User: The target is an archaeal universal stress protein.

Target sequence: MYDTILLPTDGSEAAADAAVHAFSHARRYDATVHVLSVVELSSGLGLADRDSEKVEQLRAERAGAAEELVEGANDGTADVEITVEVGSPARVITDYAARIGADLAVMSTHARSGAGRFLFGSVTERVIQDSNTPVLAVQRE

Starting minibinder: MTEEEEIERAERMIRHVLEVFRDDPRPFRHAARGGLELAVSVSPDTSDETIRKIEEIFERLMKELGVEGAKLLVKRN

The predicted pose of the binder on its target:
């Protein structure tokens, strides 16, 4: 039933609470956690820049950050796949969820700005709108 | 998919999420004011009555499992 869980991250600590939740789901249901880090390039660094040394350095940094996130959240019992993609975060996340047949996407969201103005960050809100995959939004402190 | 099948699918997802939260409250304790929000999709032609039933199931399961601080968003795709 829930054997495939998607955990998107931007390489920051913002995903830490979401990661704990994703691995709790995986342990309970023997699921694989797919950690997806998306490297977003500015408009000036479009598709022609995907293979540059700078992008490869960013990919390596994001893979390292994803590994650290997993070490902090996985107590060693869940299967993990780590993937780094380049592109627009919401589109990459939505497409990836469909490709792997994700049963649940666990995502961090921003704390409410201005006393609860938003429940979700812009990426999370777009994934909720664009994807048929259920989204568990974990609001960080 | 029939509306009954949508309700059953939503109920299973809600129960799975809430049971994990009940059994491992670490994210809940850490996010004391933030909480959790589960977004689930239904088909574009799903009735308002079916959506209300799913929302009622969510509230019932919250009470049954003793979970607080979770919210549900049901959206039409």
């Amino acid at each position: 039933m829930y054997d495939t869980i998607l955990l998107p991250t931007d390489g920051s600590e913002a995903a830490a609470d979401a990661a704990v939740h994703a691995f709790s789901h995986a342990r309970r249901y023997d699921a694989t956690v797919h950690v997806l880090s998306v490297v977003e390039l500015s408009s000036g660094l479009g598709l022609a820049d995907r293979d540059s040394e700078k992008v490869e350095q960013l990919r390596a940094e994001r893979a390292g950050a994803a590994e650290e996130l997993v070490e902090g959240a996985n107590d060693g019992t869940a299967d993990v796949e780590i993937t780094v993609e380049v592109g627009s975060p919401a589109r990459v996340i939505t497409d990836y969820a469909a490709r792997i047949g994700a049963d649940l996407a666990v995502m961090s969201t921003h704390a409410r700005s201005g006393a609860g103005r938003f429940l979700f960050g812009s990426v999370t809100e777009r994934v909720i709108q664009d994807s048929n995959t259920p989204v568990l939004a974990v609001q960080r402190e | 998919m029939t509306e009954e099948e949508e309700i059953e699918r939503a109920e299973r997802m809600i129960r799975h999420v809430l049971e994990v939260f009940r059994d491992d409250p670490r994210p809940f304790r850490h996010a004391a004011r933030g909480g959790l929000e589960l977004a689930v999709s239904v088909s574009p032609d799903t009735s308002d009555e079916t959506i209300r039933k799913i929302e009622e199931i969510f509230e019932r399961l919250m009470k049954e499992l003793g979970v607080e601080g979770a919210k549900l968003l049901v959206k039409r795709n």

All structures and binding effects here are computed predictions, not measurements.

What does p.Leu38Ile do to the binder?

Expert: The modelled interaction gets much weaker. Leu38, on the binder's first strand, rests against target Leu136, but the isoleucine variant has no reliable placement. Branching nearer the backbone may fit poorly here. The starting sequence remains the parent sequence.

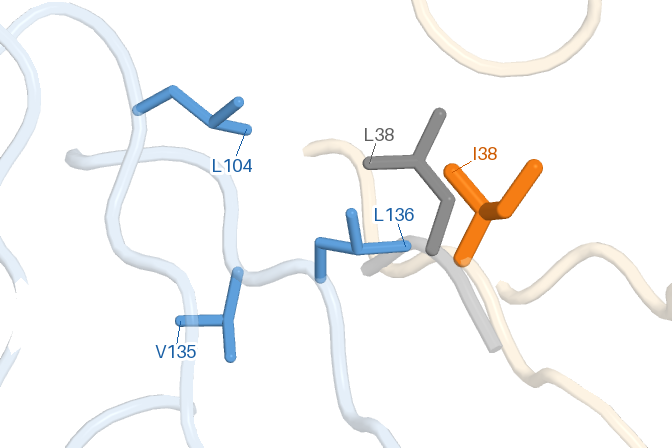
The p.Leu38Ile site near target Leu104, Val135 and Leu136, with the old side chain gray, the new one orange and target residues blue. Only one of the repeated predictions is pictured each time, with dashes for its possible hydrogen bonds; the text counts only contacts that most of the models share.

User: What about p.Ser41Phe?

Expert: The modelled interface deteriorates sharply, so the swap is dropped. Ser41, further along that strand, touches target Asn132. With phenylalanine no dependable complex emerges, perhaps because the ring is too bulky for this polar spot.

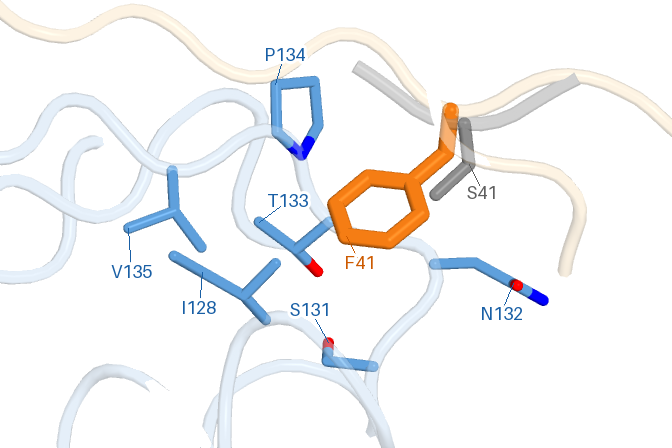
The p.Ser41Phe variant laid onto the earlier pose, near target Ser131, Asn132 and Pro134.

User: And p.Arg12Lys + p.Val20Leu?

Expert: This design is dropped, with a far weaker modelled interaction and an uncertain binding position. On the binder's first helix, Arg12 only grazes target Tyr2, while Val20 nestles among target Ser24, His25, Arg28 and Tyr29. Leucine may crowd that site, though neither swap is tested alone.

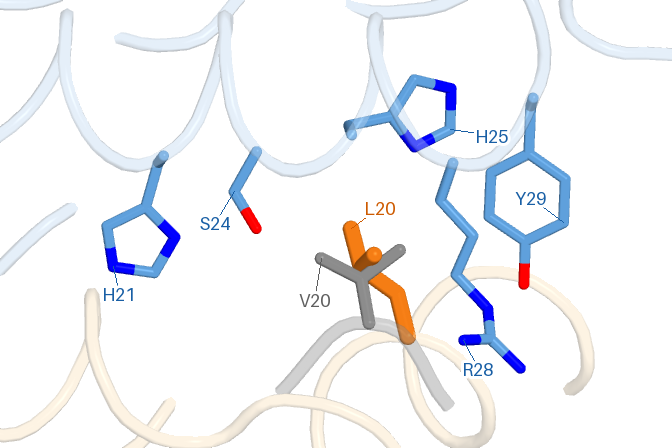
The p.Val20Leu site among target Ser24, His25, Arg28 and Tyr29.

User: How does p.Ala39Asn + p.Lys75Arg fare?

Expert: The modelled interaction gets weaker, and the parent sequence stays. Asn39 keeps alanine's contact with target Ile128 and backbone pairing with Val135, adding a hydrogen bond there. On the second strand, Arg75 loses lysine's contact with target Gln129 and its bond to the Ile128 backbone. That loss, or a polar amide in hydrophobic surroundings, could be responsible.

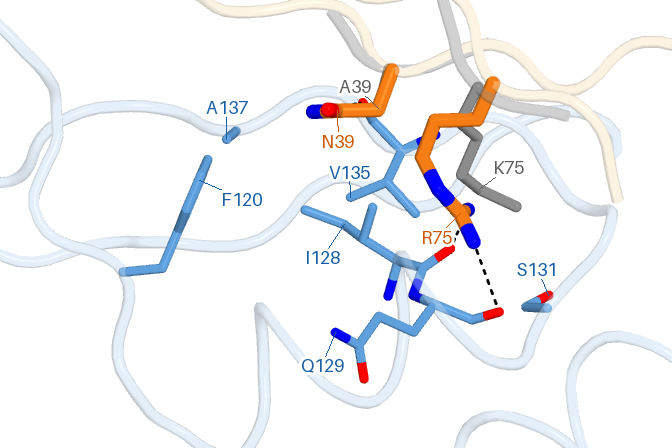
The p.Ala39Asn + p.Lys75Arg swaps near target Ile128, Gln129 and Val135.

User: What happens with p.Gly35Lys + p.Lys71Ser?

Expert: The modelled interface is essentially unchanged. Loop residue 35 keeps its backbone bond to target Gln139 and now touches Phe118, while Ser71 removes a positive charge near target Arg112. These apparent gains bring no net benefit, and neither is kept.

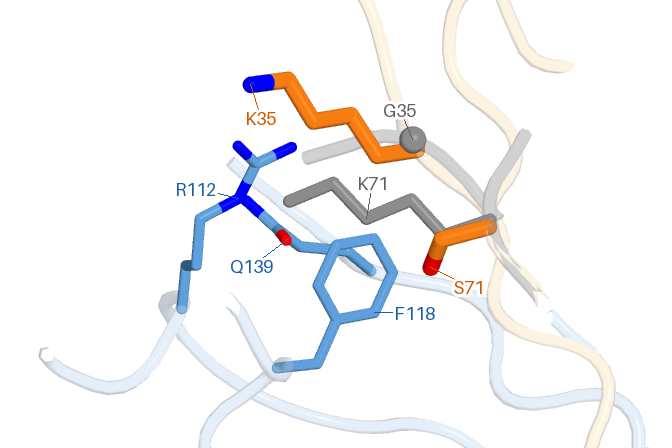
The p.Gly35Lys + p.Lys71Ser swaps near target Arg112, Phe118 and Gln139.

User: What comes of p.His16Arg?

Expert: The modelled interaction gets stronger. Like histidine, this first-helix arginine lies against target Tyr2 and Tyr29, and its backbone now hydrogen-bonds to Tyr29. Binder His30 also gains a bond to target His21, while binder Glu19 loses its bond to Tyr29. Arginine's long, flat-tipped side chain plausibly suits the aromatic rings. This design becomes the parent sequence.

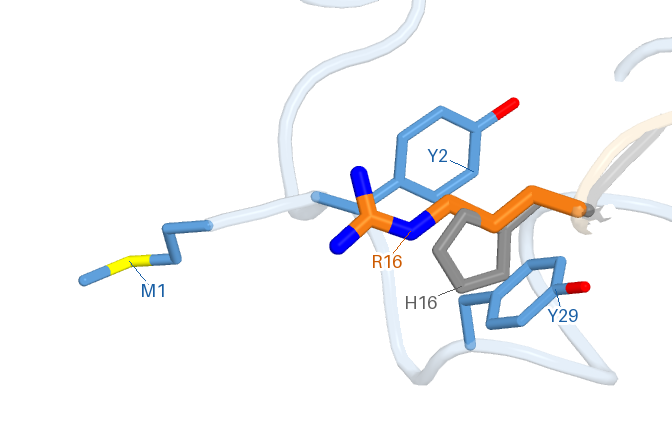
The p.His16Arg swap beside target Met1, Tyr2 and Tyr29.

User: From there, what about p.Arg16Ser + p.His30Lys?

Expert: The modelled interface deteriorates, so both are discarded. Ser16 still touches the target tyrosines but loses the backbone bond. On the second helix, His30 contacts target Asp17, His21 and Glu141 and hydrogen-bonds to His21 and the Gln139 backbone; lysine keeps only the Glu141 contact. Either loss could matter.

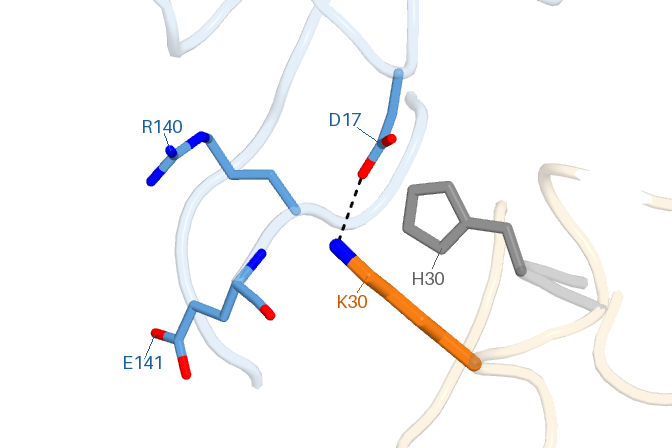
The p.His30Lys site near target Asp17 and Glu141, with the old binder laid onto the new pose.

User: And p.Gly34Asn + p.Gly35Tyr?

Expert: The result is a weaker modelled interaction, despite new contacts. Asn34 reaches target Val138, and Tyr35 meets target Phe118 and hydrogen-bonds to Glu141. However, binder His30 loses its Asp17 contact and His21 bond, so replacing these flexible glycines may disturb the neighbouring helix. The parent sequence stands.

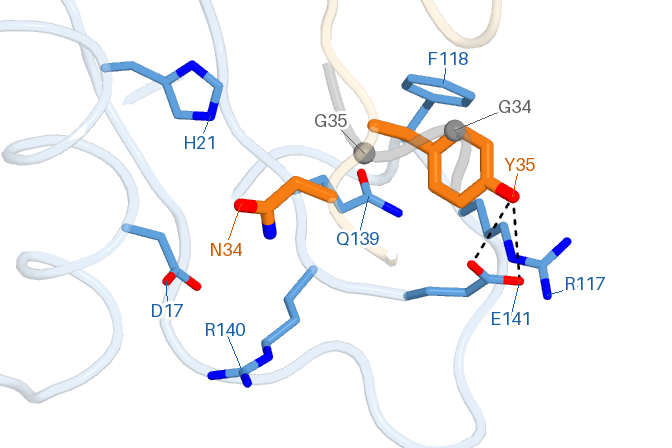
The p.Gly34Asn + p.Gly35Tyr swaps near target His21, Phe118, Gln139 and Glu141.

User: What does p.Arg9Glu + p.Glu37Gln do?

Expert: The modelled interaction holds about level, and neither swap is adopted. First-helix position 9 has no lasting target contact with either residue. On the first strand, Gln37 loses glutamate's contacts with target Phe118 and Phe120 but retains the backbone pairing with Ala137, which may matter more.

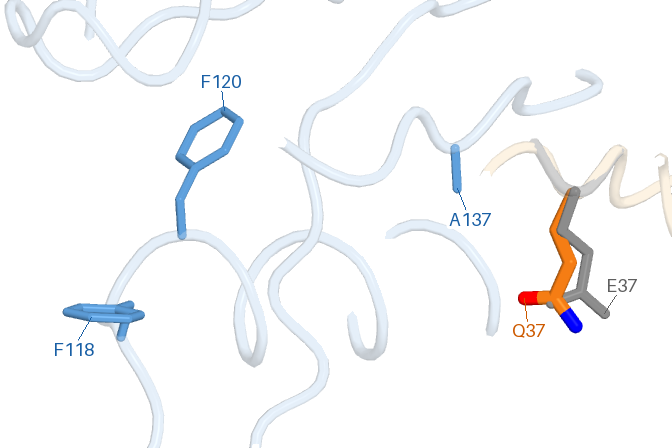
The p.Glu37Gln swap near target Phe118, Phe120 and Ala137.

User: How about p.Met13Ile + p.Glu37Leu?

Expert: The modelled interface improves, making this the parent sequence. In the first helix, Ile13 keeps methionine's contact with target Pro134 but leaves Tyr2. Leu37 preserves the contacts with target Phe118, Phe120 and Ala137. A hydrophobic side chain probably suits those rings better than a charged one, though the credit cannot be divided between the swaps.

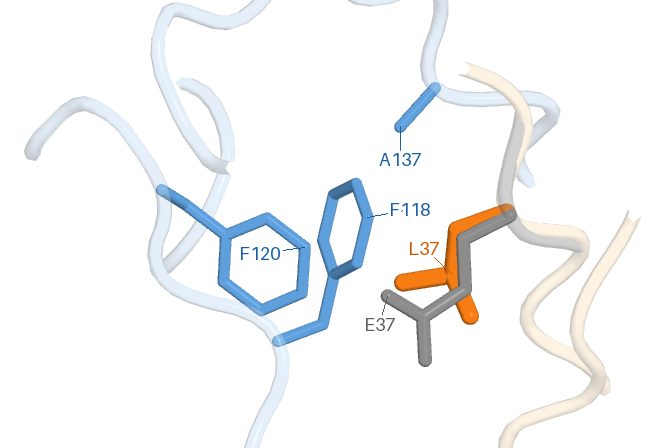
The p.Glu37Leu swap near target Phe118, Phe120 and Ala137.

User: What is the effect of p.Arg16Tyr + p.Lys75Glu?

Expert: The modelled interaction weakens, and the pair is set aside. Tyr16 retains arginine's contacts and adds target Leu104. Glu75 loses lysine's hydrogen bonds to the backbone of target Ile128, Gln129 and Ser131. Glutamate cannot donate to carbonyl oxygens, a plausible cause, although tyrosine may contribute.

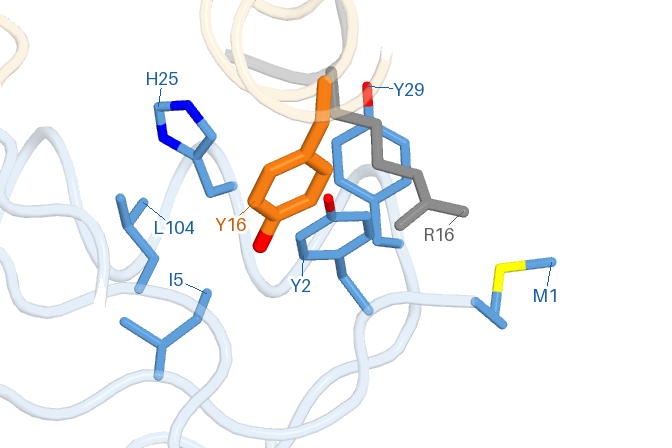
The p.Arg16Tyr swap near target Tyr2, Tyr29 and Leu104.

User: And p.Pro27Leu + p.Ser41Asn?

Expert: This pair strengthens the modelled interaction and is carried forward. On the second helix, Leu27 keeps proline's contact with target His21 and adds Ser24. Ser41 only brushes target Ser131 and Asn132, whereas Asn41 bonds to the Ser131 backbone and rests against Asn132. Broader packing, the amide's longer reach, or both may help.

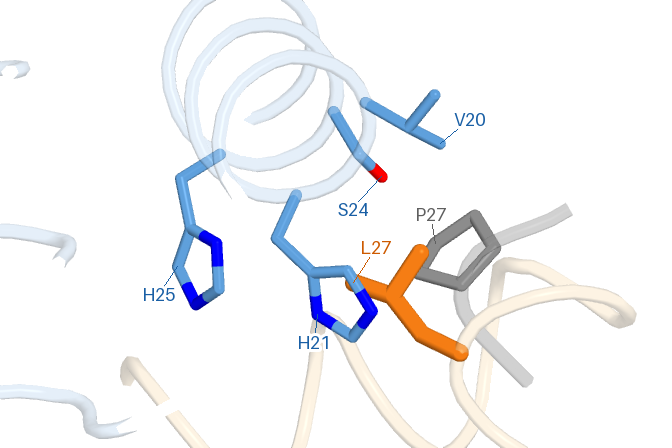
The p.Pro27Leu swap near target Val20, His21, Ser24 and His25.

User: What about p.Leu73Asn?

Expert: Little changes in the modelled interface. Second-strand Leu73 touches target Phe120, while asparagine makes no lasting contact, suggesting that this packing is dispensable. The parent sequence keeps leucine.

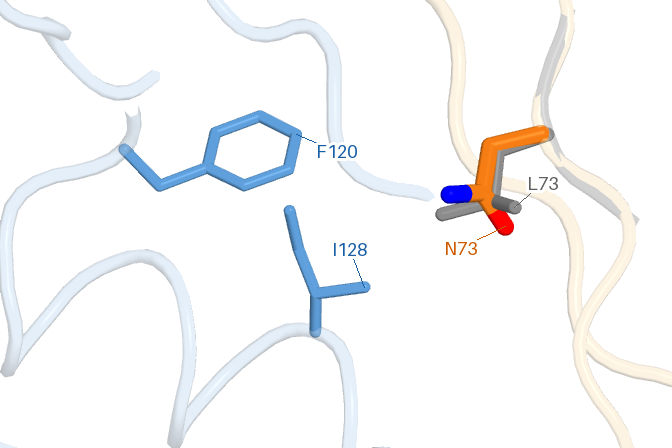
The p.Leu73Asn swap near target Phe120 and Ile128.

User: And p.Leu37Ala?

Expert: The modelled interaction is about as strong as before. Alanine still touches target Phe118 and Phe120 and pairs with Ala137, so leucine's bulk seems unnecessary. With no gain, Leu37 stays.

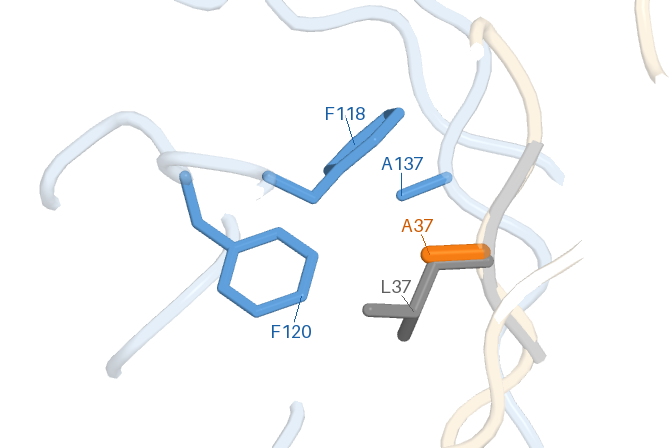
The p.Leu37Ala swap near target Phe118, Phe120 and Ala137.

User: How does p.Ala39Val fare?

Expert: It makes no real difference to the modelled interface and is not kept. Valine preserves the contact with target Ile128 and backbone bond to Val135, and adds packing against Val135. This strand position appears to accept either small hydrophobic residue.

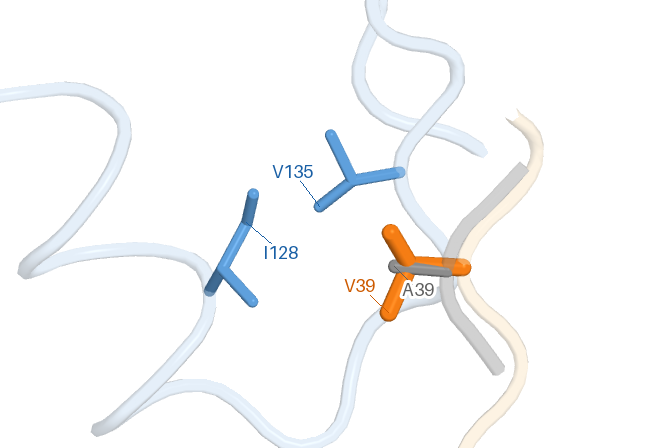
The p.Ala39Val swap beside target Ile128 and Val135.

User: What happens with p.His30Gly + p.Arg33Thr?

Expert: The modelled interface deteriorates, and the parent sequence is retained. Gly30 gives up all of histidine's contacts, including the bonds to target His21 and Gln139. Thr33 loses arginine's salt bridge to target Glu141. Both losses plausibly loosen the second helix's hold, and glycine may also destabilize that helix.

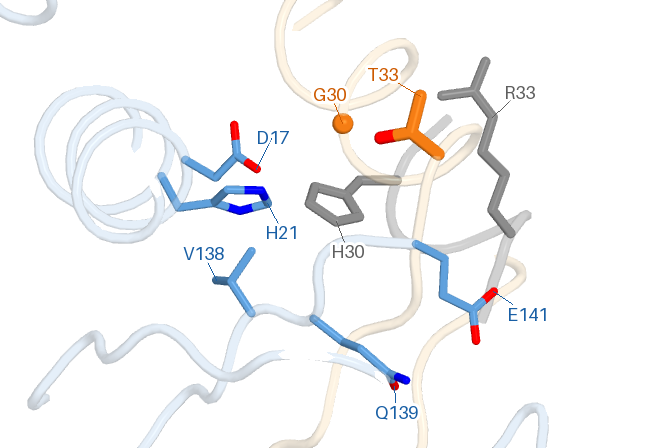
The p.His30Gly + p.Arg33Thr swaps near target Asp17, His21, Gln139 and Glu141.

User: Which design is best overall?

Expert: The one carrying p.Met13Ile + p.His16Arg + p.Pro27Leu + p.Glu37Leu + p.Ser41Asn. Its modelled interaction is far stronger than the starting design's, and its interface is predicted with confidence.

Final sequence: MTEEEEIERAERIIRRVLEVFRDDPRLFRHAARGGLLLAVNVSPDTSDETIRKIEEIFERLMKELGVEGAKLLVKRN

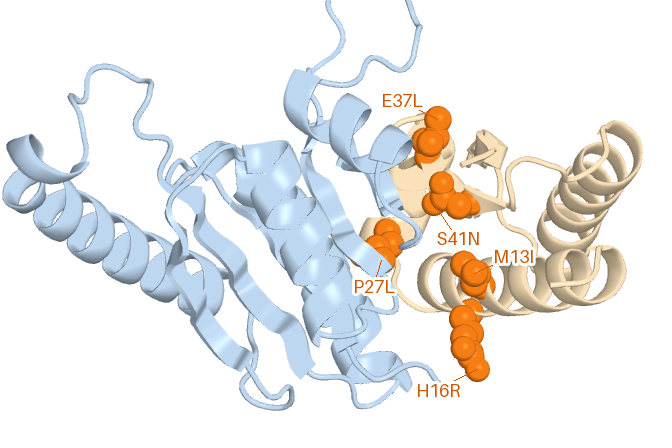
The final complex, with the target pale blue, the binder pale orange and side chains that differ from the start as orange spheres.

User: What does this target want from a binder?

Expert: The predictions favor a strand whose backbone, at binder positions 35, 37 and 39, pairs with target Gln139, Ala137 and Val135. Leucine or alanine suits 37, alanine or valine suits 39, and polar asparagine fits 41. Leu38 is best preserved, even without a steady target contact in the final model.

On the helices, they favor binder Arg16 against the target tyrosines, compact Val20, hydrophobic Ile13 and Leu27, hydrogen-bonding His30, and Arg33 opposite target Glu141. Binder Glu19 and Asp23 complement target Arg28, and lysine remains preferred at binder position 75. Much of this rests on paired swaps or contacts alone.

The predictions argue most clearly against isoleucine at binder position 38 and phenylalanine at 41. More tentatively, they discourage enlarging Val20, replacing His30 or Lys75, and substituting both loop glycines at 34 and 35. Extra contacts alone do not ensure stronger predicted binding.